# Nanobody substitutions against a DUF4377 domain-containing protein

The target is a DUF4377 domain-containing protein from Bacteroidota.

Target sequence: MQCSKNSAESNEKIMIVGPQLVDCEGVSPMKCMQVKAKESDNWEYFYGNIQGFNYESGYEYVIKVKVEEVKNPPADGSSQQYTLITQVSKTKK

Starting nanobody, numbered sequentially: QVQLVESGGGLVQPGGSLRLSCVASGFSFSLYIMNWFRQAPGKEREFVAGVSVSGRSTYYADSVKGRFTVSRDDAKNTVYLQMNSLKPEDTGVYYCKRASRSRPSVLWGQGTQVTVSS

Predicted starting complex, target first:
Amino acid sequence: MQCSKNSAESNEKIMIVGPQLVDCEGVSPMKCMQVKAKESDNWEYFYGNIQGFNYESGYEYVIKVKVEEVKNPPADGSSQQYTLITQVSKTKK
Amino acid sequence: QVQLVESGGGLVQPGGSLRLSCVASGFSFSLYIMNWFRQAPGKEREFVAGVSVSGRSTYYADSVKGRFTVSRDDAKNTVYLQMNSLKPEDTGVYYCKRASRSRPSVLWGQGTQVTVSS
């Protein structure tokens, strides 16, 4: 397959997703997933959505996501959106 | 203690160069697009440059294209801004920013002063 130059350089990342939604403060009170990039990282609140990912509480996930720029954010510079590429594992916790 | 700490600012003559660093801590740096902004006295913050999570896509304001280069080193949790051919118009406080669509996930550094003056 003749891949474009983007396949090896793409904005693909592994994300670890925790087994519980937690209360968090967005624009208003909400529930957040917890995520991290590496096992050694601390959990952090994830306030957005991961397109195509059907989160189920009680499981720790390892997923591969595509991180894409959201074009033309006026005062905020570039921002980003996450899309599921592959669910690598789903482990009951 | 999620934070971004900029350094490398200073006083420089027109035509000179500076390299800014922004060290991130307390979060998964590799998951985030990183931006640089600047603010001159009495003006609003304006976008300067951004770098994708892979480090391969870079974005620049028209006023700095060809003079500034943004990069990242995920092993050091650091984003850089190489500023060449500096002009007095580049004077301001430079901030790094962790990008996000969600307001609570947006994070700003404290800023580092860049002054371009003869």
């Amino acid at each position: 397959m003749q891949c474009s130059k983007n396949s090896a350089e793409s904005n693909e990342k592994i994300m670890i997703v925790g087994p519980q939604l937690v209360d968090c403060e967005g624009v208003s009170p909400m529930k957040c997933m917890q995520v991290k990039a590496k096992e050694s990282d601390n959990w952090e609140y994830f306030y957005g959505n991961i397109q195509g990912f059907n989160y189920e509480s009680g499981y720790e996930y390892v997923i591969k996501v595509k991180v894409e720029e959201v074009k033309n954010p006026p005062a905020d510079g570039s921002s980003q959106q996450y899309t599921l590429i592959t669910q690598v594992s789903k482990t009951k916790k | 203690q999620v934070q971004l700490v900029e350094s490398g600012g200073g006083l420089v003559q027109p035509g000179g160069s500076l390299r800014l660093s922004c060290v991130a801590s307390g979060f998964s740096f590799s998951l985030y697009i990183m931006n640089w902004f600047r603010q001159a006295p009495g003006k609003e913050r304006e976008f300067v440059a951004g770098v994708s999570v892979s480090g391969r896509s870079t974005y620049y304001a028209d006023s700095v294209k060809g003079r500034f280069t943004v990069s990242r080193d995920d092993a050091k949790n650091t984003v850089y801004l190489q500023m060449n051919s500096l002009k007095p118009e580049d004077t301001g406080v430079y901030y790094c920013k962790r990008a996000s669509r969600s307001r609570p996930s947006v994070l700003w550094g404290q800023g580092t002063q860049v002054t371009v003056s003869s």

All structures and outcomes here are computed rather than measured, and real binding may differ.

## Trial 1: F27V, L31N, Y32F, R103K

Once F27V, L31N, Y32F and R103K are introduced, the predicted interaction weakens relative to the starting design, which remains the parent (the best design so far).

In the parent's CDR1, L31 rests against target K13, M15 and A37, Y32 hydrogen-bonds to target E44, and F27 grazes that glutamate. Binder R103 has no steady contact. The variant cannot be placed confidently. Losing the leucine's nonpolar surface and the tyrosine's hydroxyl may matter, but neither change is isolated.

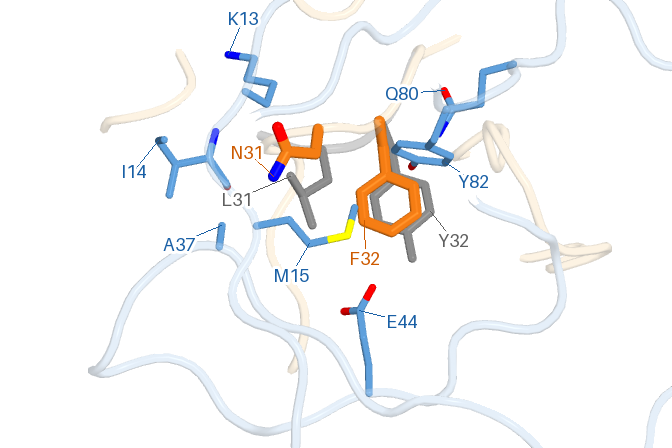
L31N and Y32F overlaid on the parent's pose near target K13, M15, A37 and E44, with old side chains gray, new ones orange and target residues blue. Each close-up shows one of several predicted models, with close polar atoms joined by dashes; a bond that most other predictions lack is treated as absent in the text.

## Trial 2: R56S, A99R, R103S, S105G

Given R56S, A99R, R103S and S105G, the binder is expected to bind worse.

The parent's R56 lies against target E9 and its S105 against target Y47, while its A99 brushes target S78 and Q80. The variant has no reliable pose. Arginine may be too bulky at position 99, though the accompanying truncations could also contribute.

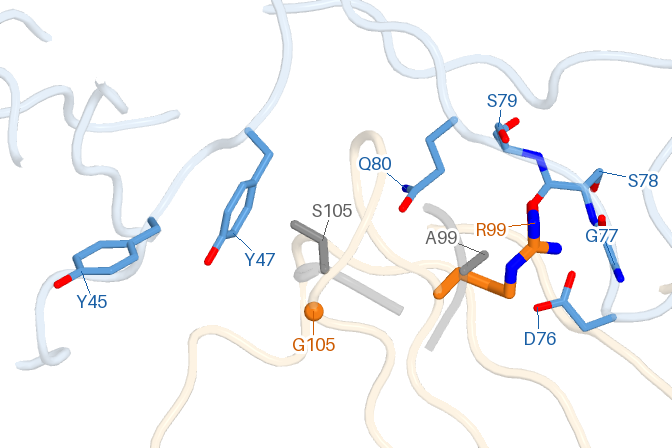
A99R and S105G with target Y47 and D76 through Q80.

## Trial 3: P104R

The P104R mutant is predicted to be affinity-reducing.

The parent's P104, in CDR3, sits against target E25, G26 and Y47. Arginine could in principle pair with that glutamate, but no dependable arrangement emerges. A compact, rigid ring probably suits the tyrosine surface better than a long, charged chain.

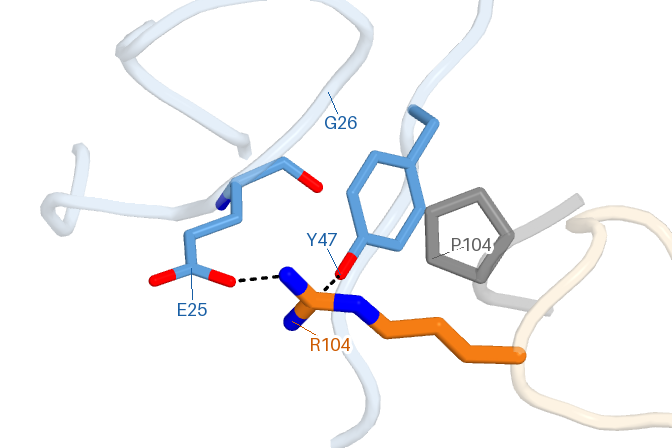
P104R beside target E25, G26 and Y47.

## Trial 4: N35H

Once N35H is in the sequence, computed affinity is lower.

The parent's N35, in CDR1, hydrogen-bonds to the backbone of target S78. Histidine can also form hydrogen bonds, but its larger ring may not fit beside this loop. The variant's placement is too uncertain to confirm that.

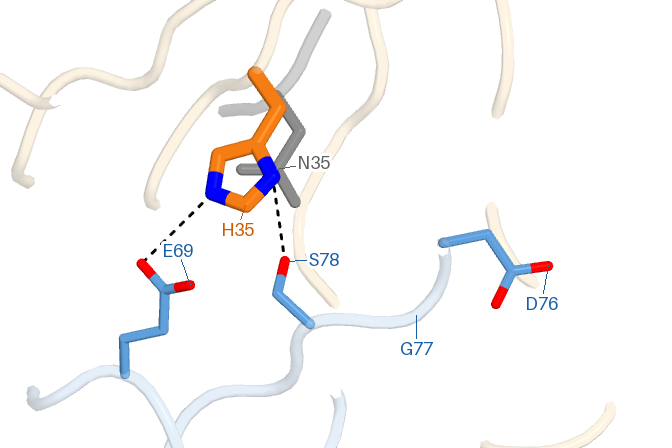
N35H near target E69, D76, G77 and S78.

## Trial 5: R103P

Under R103P, the modelled interface becomes much stronger, and this variant becomes the parent.

Neither arginine nor proline contacts the target steadily here, so the effect appears indirect. Binder A99 now rests against target S79 and makes a backbone hydrogen bond to target Q80, while binder R101 gains a hydrogen bond to target Q81. Binder L31 loses its backbone bond to target Q80. Proline restricts backbone rotation and may hold CDR3 in a shape that fits this stretch of the target.

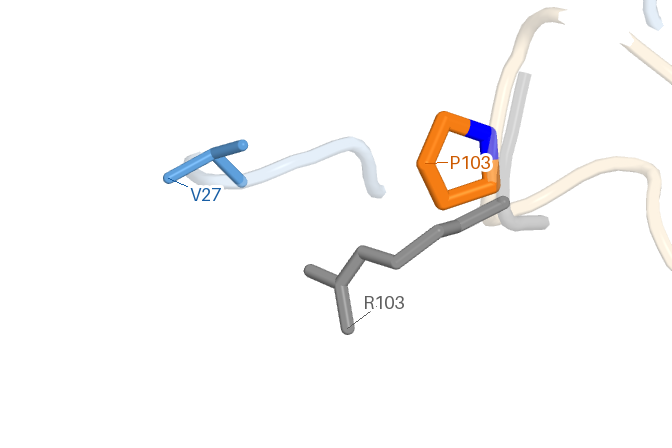
R103P with target V27.

## Trial 6: V53A, R56S, A99E, S105G

Once V53A, R56S, A99E and S105G enter the new parent, the predicted interaction weakens sharply.

The parent's V53 nestles against target K13 and V67, and its A99 against target S79. Binder R56 and S105 make only glancing contacts. With no trustworthy pose, plausible causes include lost nonpolar contact at position 53 and a charge crowded against the target's loop at 99.

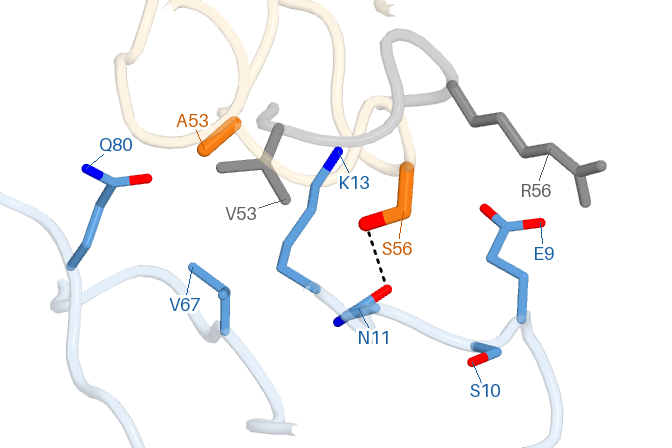
V53A and R56S near target E9, S10, K13 and V67.

## Trial 7: S28T, V53S, R101K, P104E

If given S28T, V53S, R101K and P104E, the binder is predicted to bind far worse.

The parent's S28 hydrogen-bonds to target A37, D41 and E44, and its R101 to target Q81. Binder V53 and P104 supply nonpolar contacts, which serine and glutamate would replace with polar groups. The variant is not confidently positioned, and the loss cannot be assigned to one substitution.

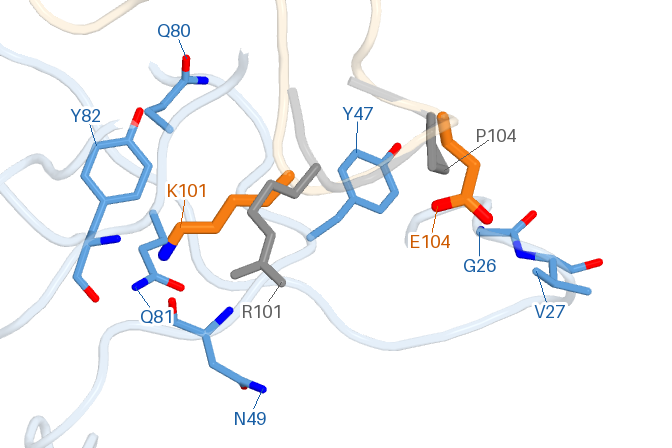
R101K and P104E overlaid on the parent's pose near target G26, Y47, Q80 and Q81.

## Trial 8: Y32Q, I33N, S100L, S102V

The prediction classes the Y32Q, I33N, S100L and S102V mutant as strongly affinity-reducing.

The parent's I33 fits against target E69 and S78 through Q80. Binder Y32 hydrogen-bonds to target E44 and binder S102 to the backbone of target G48, while binder S100 only skims the surface. No clear pose results. Replacing large CDR1 contact surfaces with amides may be part of the cost.

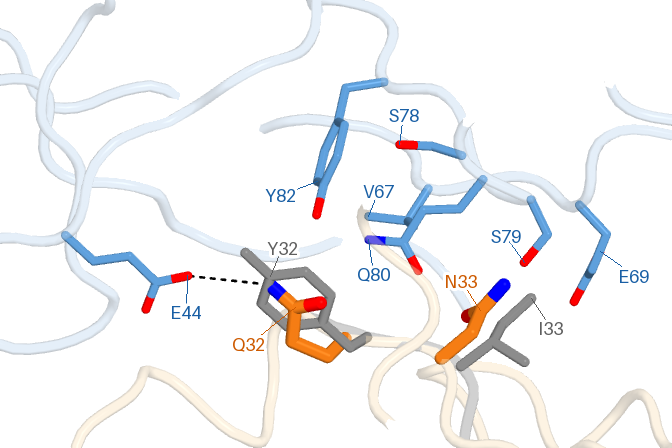
I33N and Y32Q with target E44, E69 and S78 through Q80.

## Trial 9: S52Q

With S52Q in the sequence, expected affinity is much lower.

The parent's S52, in CDR2, only grazes target E69, and the variant cannot be placed reliably. Glutamine may need more room than this parent allows, but the contacts do not explain so large a drop.

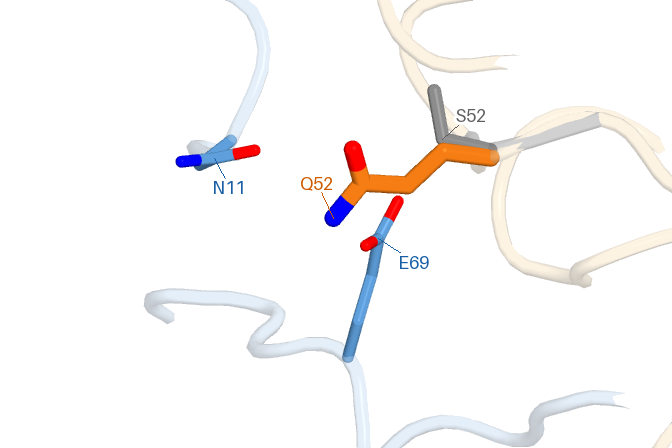
S52Q overlaid on the parent's pose beside target N11 and E69.

## Trial 10: S30D, S52R, Y59Q, S100A

Under S30D, S52R, Y59Q and S100A, the computed interface becomes much weaker.

All the replaced residues touch lightly: binder S30 at target K13 and A37, binder S52 and Y59 around target E69, and binder S100 at target S79 and Q80. The new aspartate and arginine look complementary to the nearby charges, yet no convincing complex forms. Charge matching apparently does not rescue this combination.

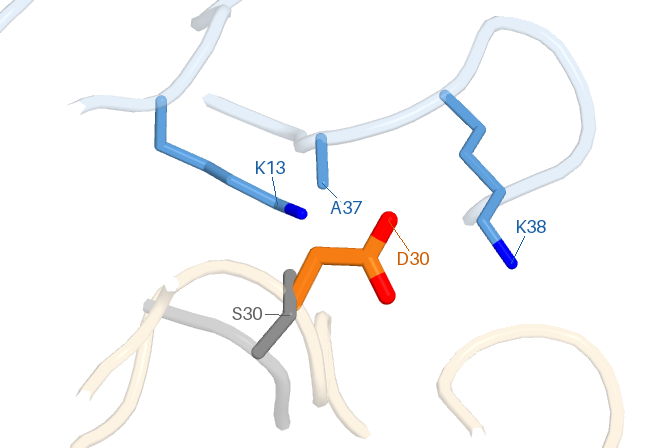
S30D near target K13, A37 and K38.

## Trial 11: L31K, S54F, S57T, R98D

Once L31K, S54F, S57T and R98D are introduced, the modelled interaction weakens greatly.

The parent's L31 leans on target K13 and A37, and its S54 on target S10. Binder S57 and R98 brush target E69 and E44, respectively. The variant's pose is uncertain, but lysine near target K13 and aspartate near target E44 could each cause repulsion.

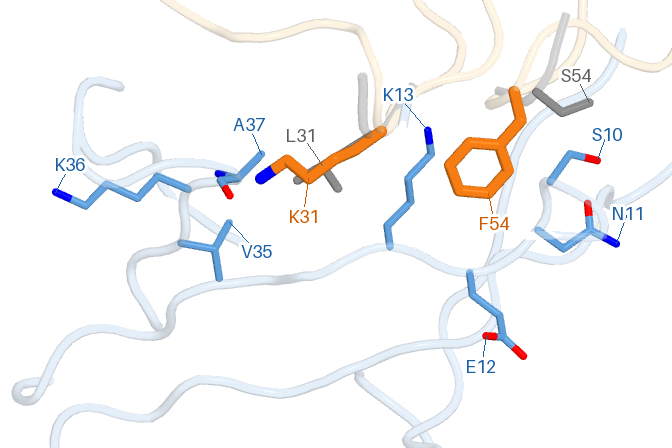
L31K and S54F overlaid on the parent's pose near target S10, N11, K13 and A37.

## Trial 12: G26R, L31F, Y59H, K97R

Given G26R, L31F, Y59H and K97R, the binder is expected to bind much worse.

Among these binder residues, only L31 has substantial contact in the parent. Phenylalanine keeps its hydrophobic character but may have an unsuitable shape beside target K13 and A37. Without a dependable pose, the other substitutions remain possible causes.

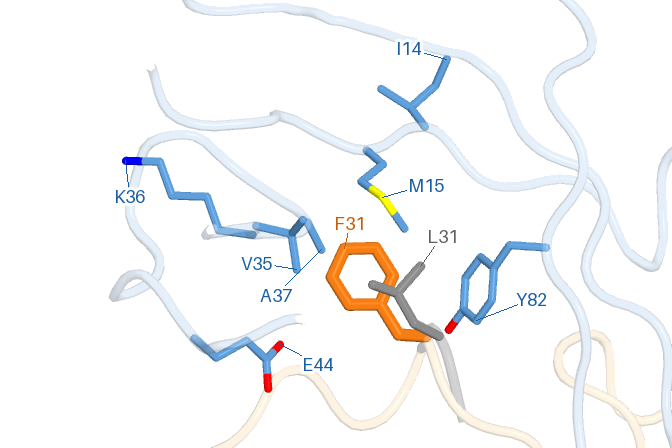
L31F with target M15, K36, A37 and Y82.

## Trial 13: S52Q, R101S, S102L, S105G

The S52Q, R101S, S102L and S105G mutant is predicted to be affinity-enhancing. It becomes the parent, retaining R103P.

Binder Q52 reaches target N11 and hydrogen-bonds to target E69 and the V67 backbone, where serine hardly made contact. Binder S101 trades arginine's bond to target Q81 for backbone-mediated bonds with target S78 and Q80. Binder L102 lies against target Y47 and G48, giving up serine's hydrogen bond, while position 105 still only brushes that tyrosine. Elsewhere, binder F37 gains contact with target P74 and A75, and binder N35 loses its bond to target S78.

S52Q alone is strongly unfavorable in trial 9, so its fit seems to depend on the accompanying CDR3 changes. The gain belongs to the combination.

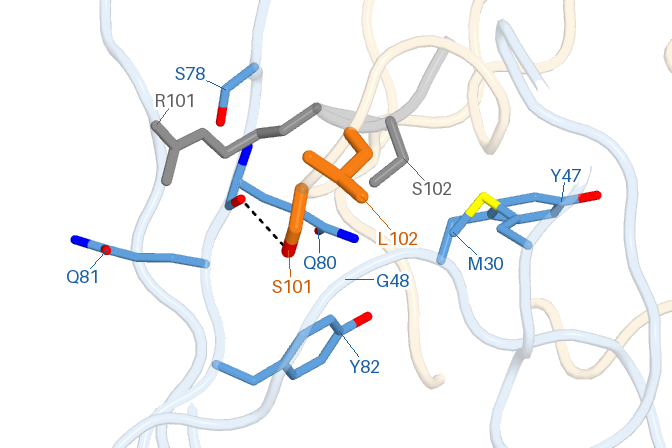
R101S and S102L with target Y47, G48, S78 and Q80.

## Trial 14: K97G

Once K97G is in the new parent, predicted affinity is far lower.

Binder K97 hydrogen-bonds to the backbone of target P74, whereas glycine makes no lasting contact. Binder F37 also loses its packing against target P74 and A75, as does binder S28 against target A37. The lysine may hold the target's loop against the nanobody framework.

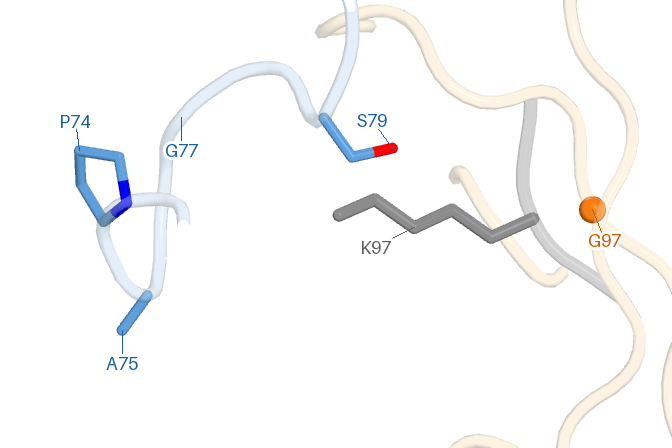
K97G near target P74, A75, G77 and S79.

## Trial 15: N35F

Under N35F, the modelled interface becomes far weaker.

In this parent, N35 only skims target P73 and S79, yet phenylalanine leaves the binder without a reliable placement. Together with N35H, this suggests that the position has little room for a ring, whether or not asparagine bonds to the target.

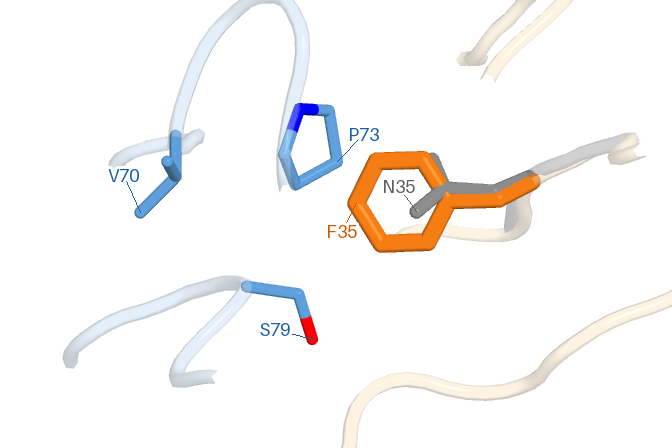
N35F overlaid on the parent's pose near target V70, P73 and S79.

## Trial 16: S28E, Y32V, Q52E, Y59F

Once S28E, Y32V, Q52E and Y59F are introduced, the computed interaction weakens severely.

The parent hydrogen-bonds through S28 to target D41 and E44, through Y32 to target E44, and through Q52 to target E69. Its Y59 lies against target E69 and K71. The variant's pose is unresolved, but replacing donors with glutamates would probably create repulsion, and valine cannot supply the tyrosine's bond.

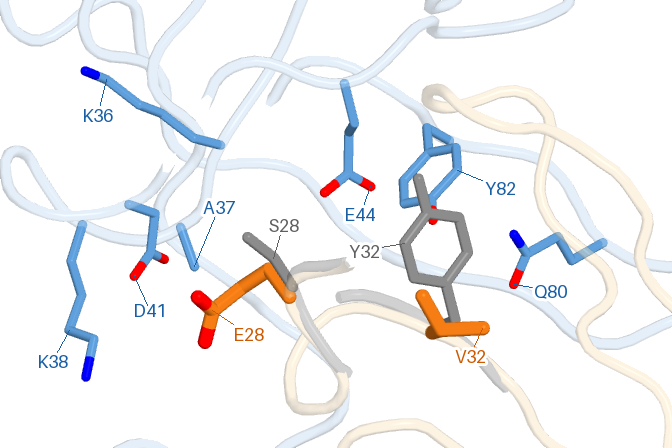
S28E and Y32V overlaid on the parent's pose near target A37, D41 and E44.

## Trial 17: S28T, Y32T, S100K, S101N

If given S28T, Y32T, S100K and S101N, the binder is predicted to bind far worse.

The pose shifts, and binder T28 and T32 lose the hydrogen bonds around target E44. Binder K100 bonds to target Y82 but gives up serine's backbone pairing with target S79 and Q80. Binder N101 touches target G77 and S78 without the previous hydrogen bonds. New backbone bonds from binder L31 and A99 apparently do not compensate.

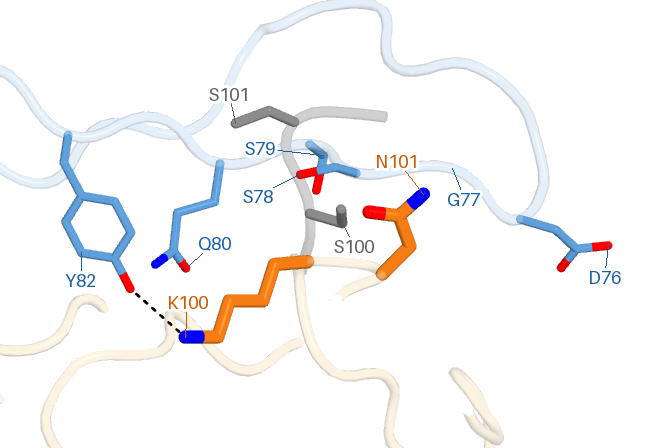
S101N and S100K near target G77 through Q80 and Y82, with the parent overlaid on the new pose.

## Trial 18: S28T, R56G, A99G, S100A

The prediction classes the S28T, R56G, A99G and S100A mutant as strongly affinity-reducing.

Binder T28 keeps its bonds to target E44 but loses those to target A37 and D41. R56G removes a salt bridge with target E9. Binder G99 and A100 retain only light contact around target Q80, without their backbone hydrogen bonds. With losses in every CDR, no single cause stands out.

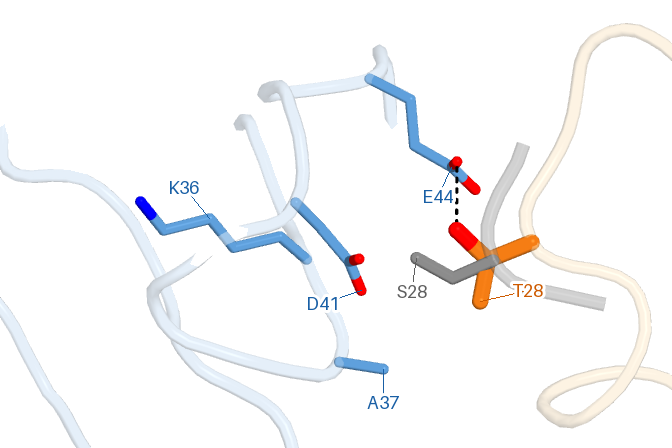
S28T beside target K36, A37, D41 and E44.

## Trial 19: A99Y

With A99Y in the sequence, expected affinity is much lower.

Tyrosine adds a hydrogen bond to target E69 and spreads over target S78 through Q80, but alanine's backbone bond to target Q80 disappears. Binder F37 also loses target P74 and A75, and binder F47 loses target N72. The larger side chain may gain local contact by prying the target's loop off the framework.

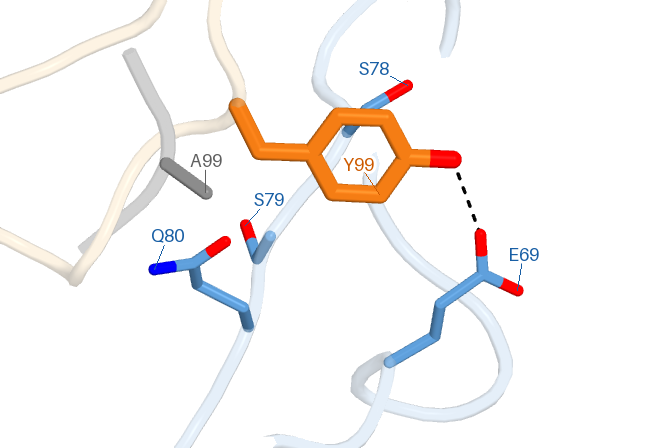
A99Y with target E69, S78, S79 and Q80.

## The resulting design

The best design comes from trial 13 and carries S52Q, R101S, S102L, R103P and S105G. It is predicted to bind far better than the start, with a confidently modelled interface.

Final sequence: QVQLVESGGGLVQPGGSLRLSCVASGFSFSLYIMNWFRQAPGKEREFVAGVQVSGRSTYYADSVKGRFTVSRDDAKNTVYLQMNSLKPEDTGVYYCKRASSLPPGVLWGQGTQVTVSS

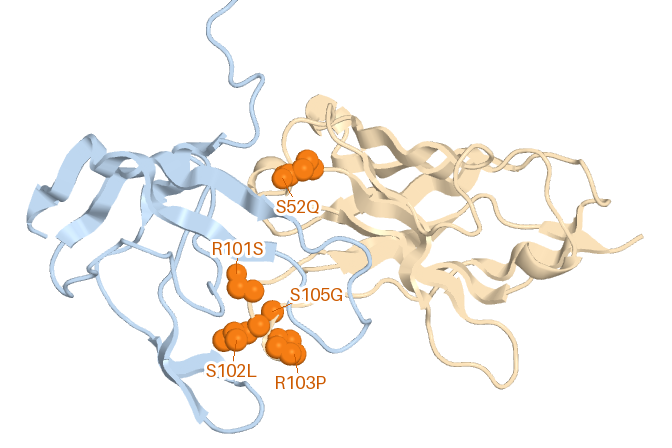
The final complex, with the target pale blue, the binder pale orange and side chains that differ from the start as orange spheres.

## What this target wants from a binder

The predictions favor a CDR3 that hydrogen-bonds closely along target S78 through Q80, using small residues at binder A99, S100 and S101. Binder P103, the one isolated improvement, probably shapes that loop, while nonpolar L102 and P104 cover target Y47. The binder's aromatic F37 and F47 support target N72 through A75, helped by a hydrogen bond from binder K97.

The target's acidic residues are best met by donors or positive charge: binder S28 and Y32 around target D41 and E44, binder R56 at target E9, and binder Q52 at target E69, the last favored only alongside the CDR3 changes. Binder L31, I33 and V53 supply aliphatic contact. Most of these preferences are inferred from grouped substitutions.

The predictions disfavor rings at binder position 35, bulk at 99, arginine at 104 and loss of the lysine side chain at 97. Less directly, they argue against placing like charges opposite each other or disturbing the hydrogen bonds of binder S28 and Y32.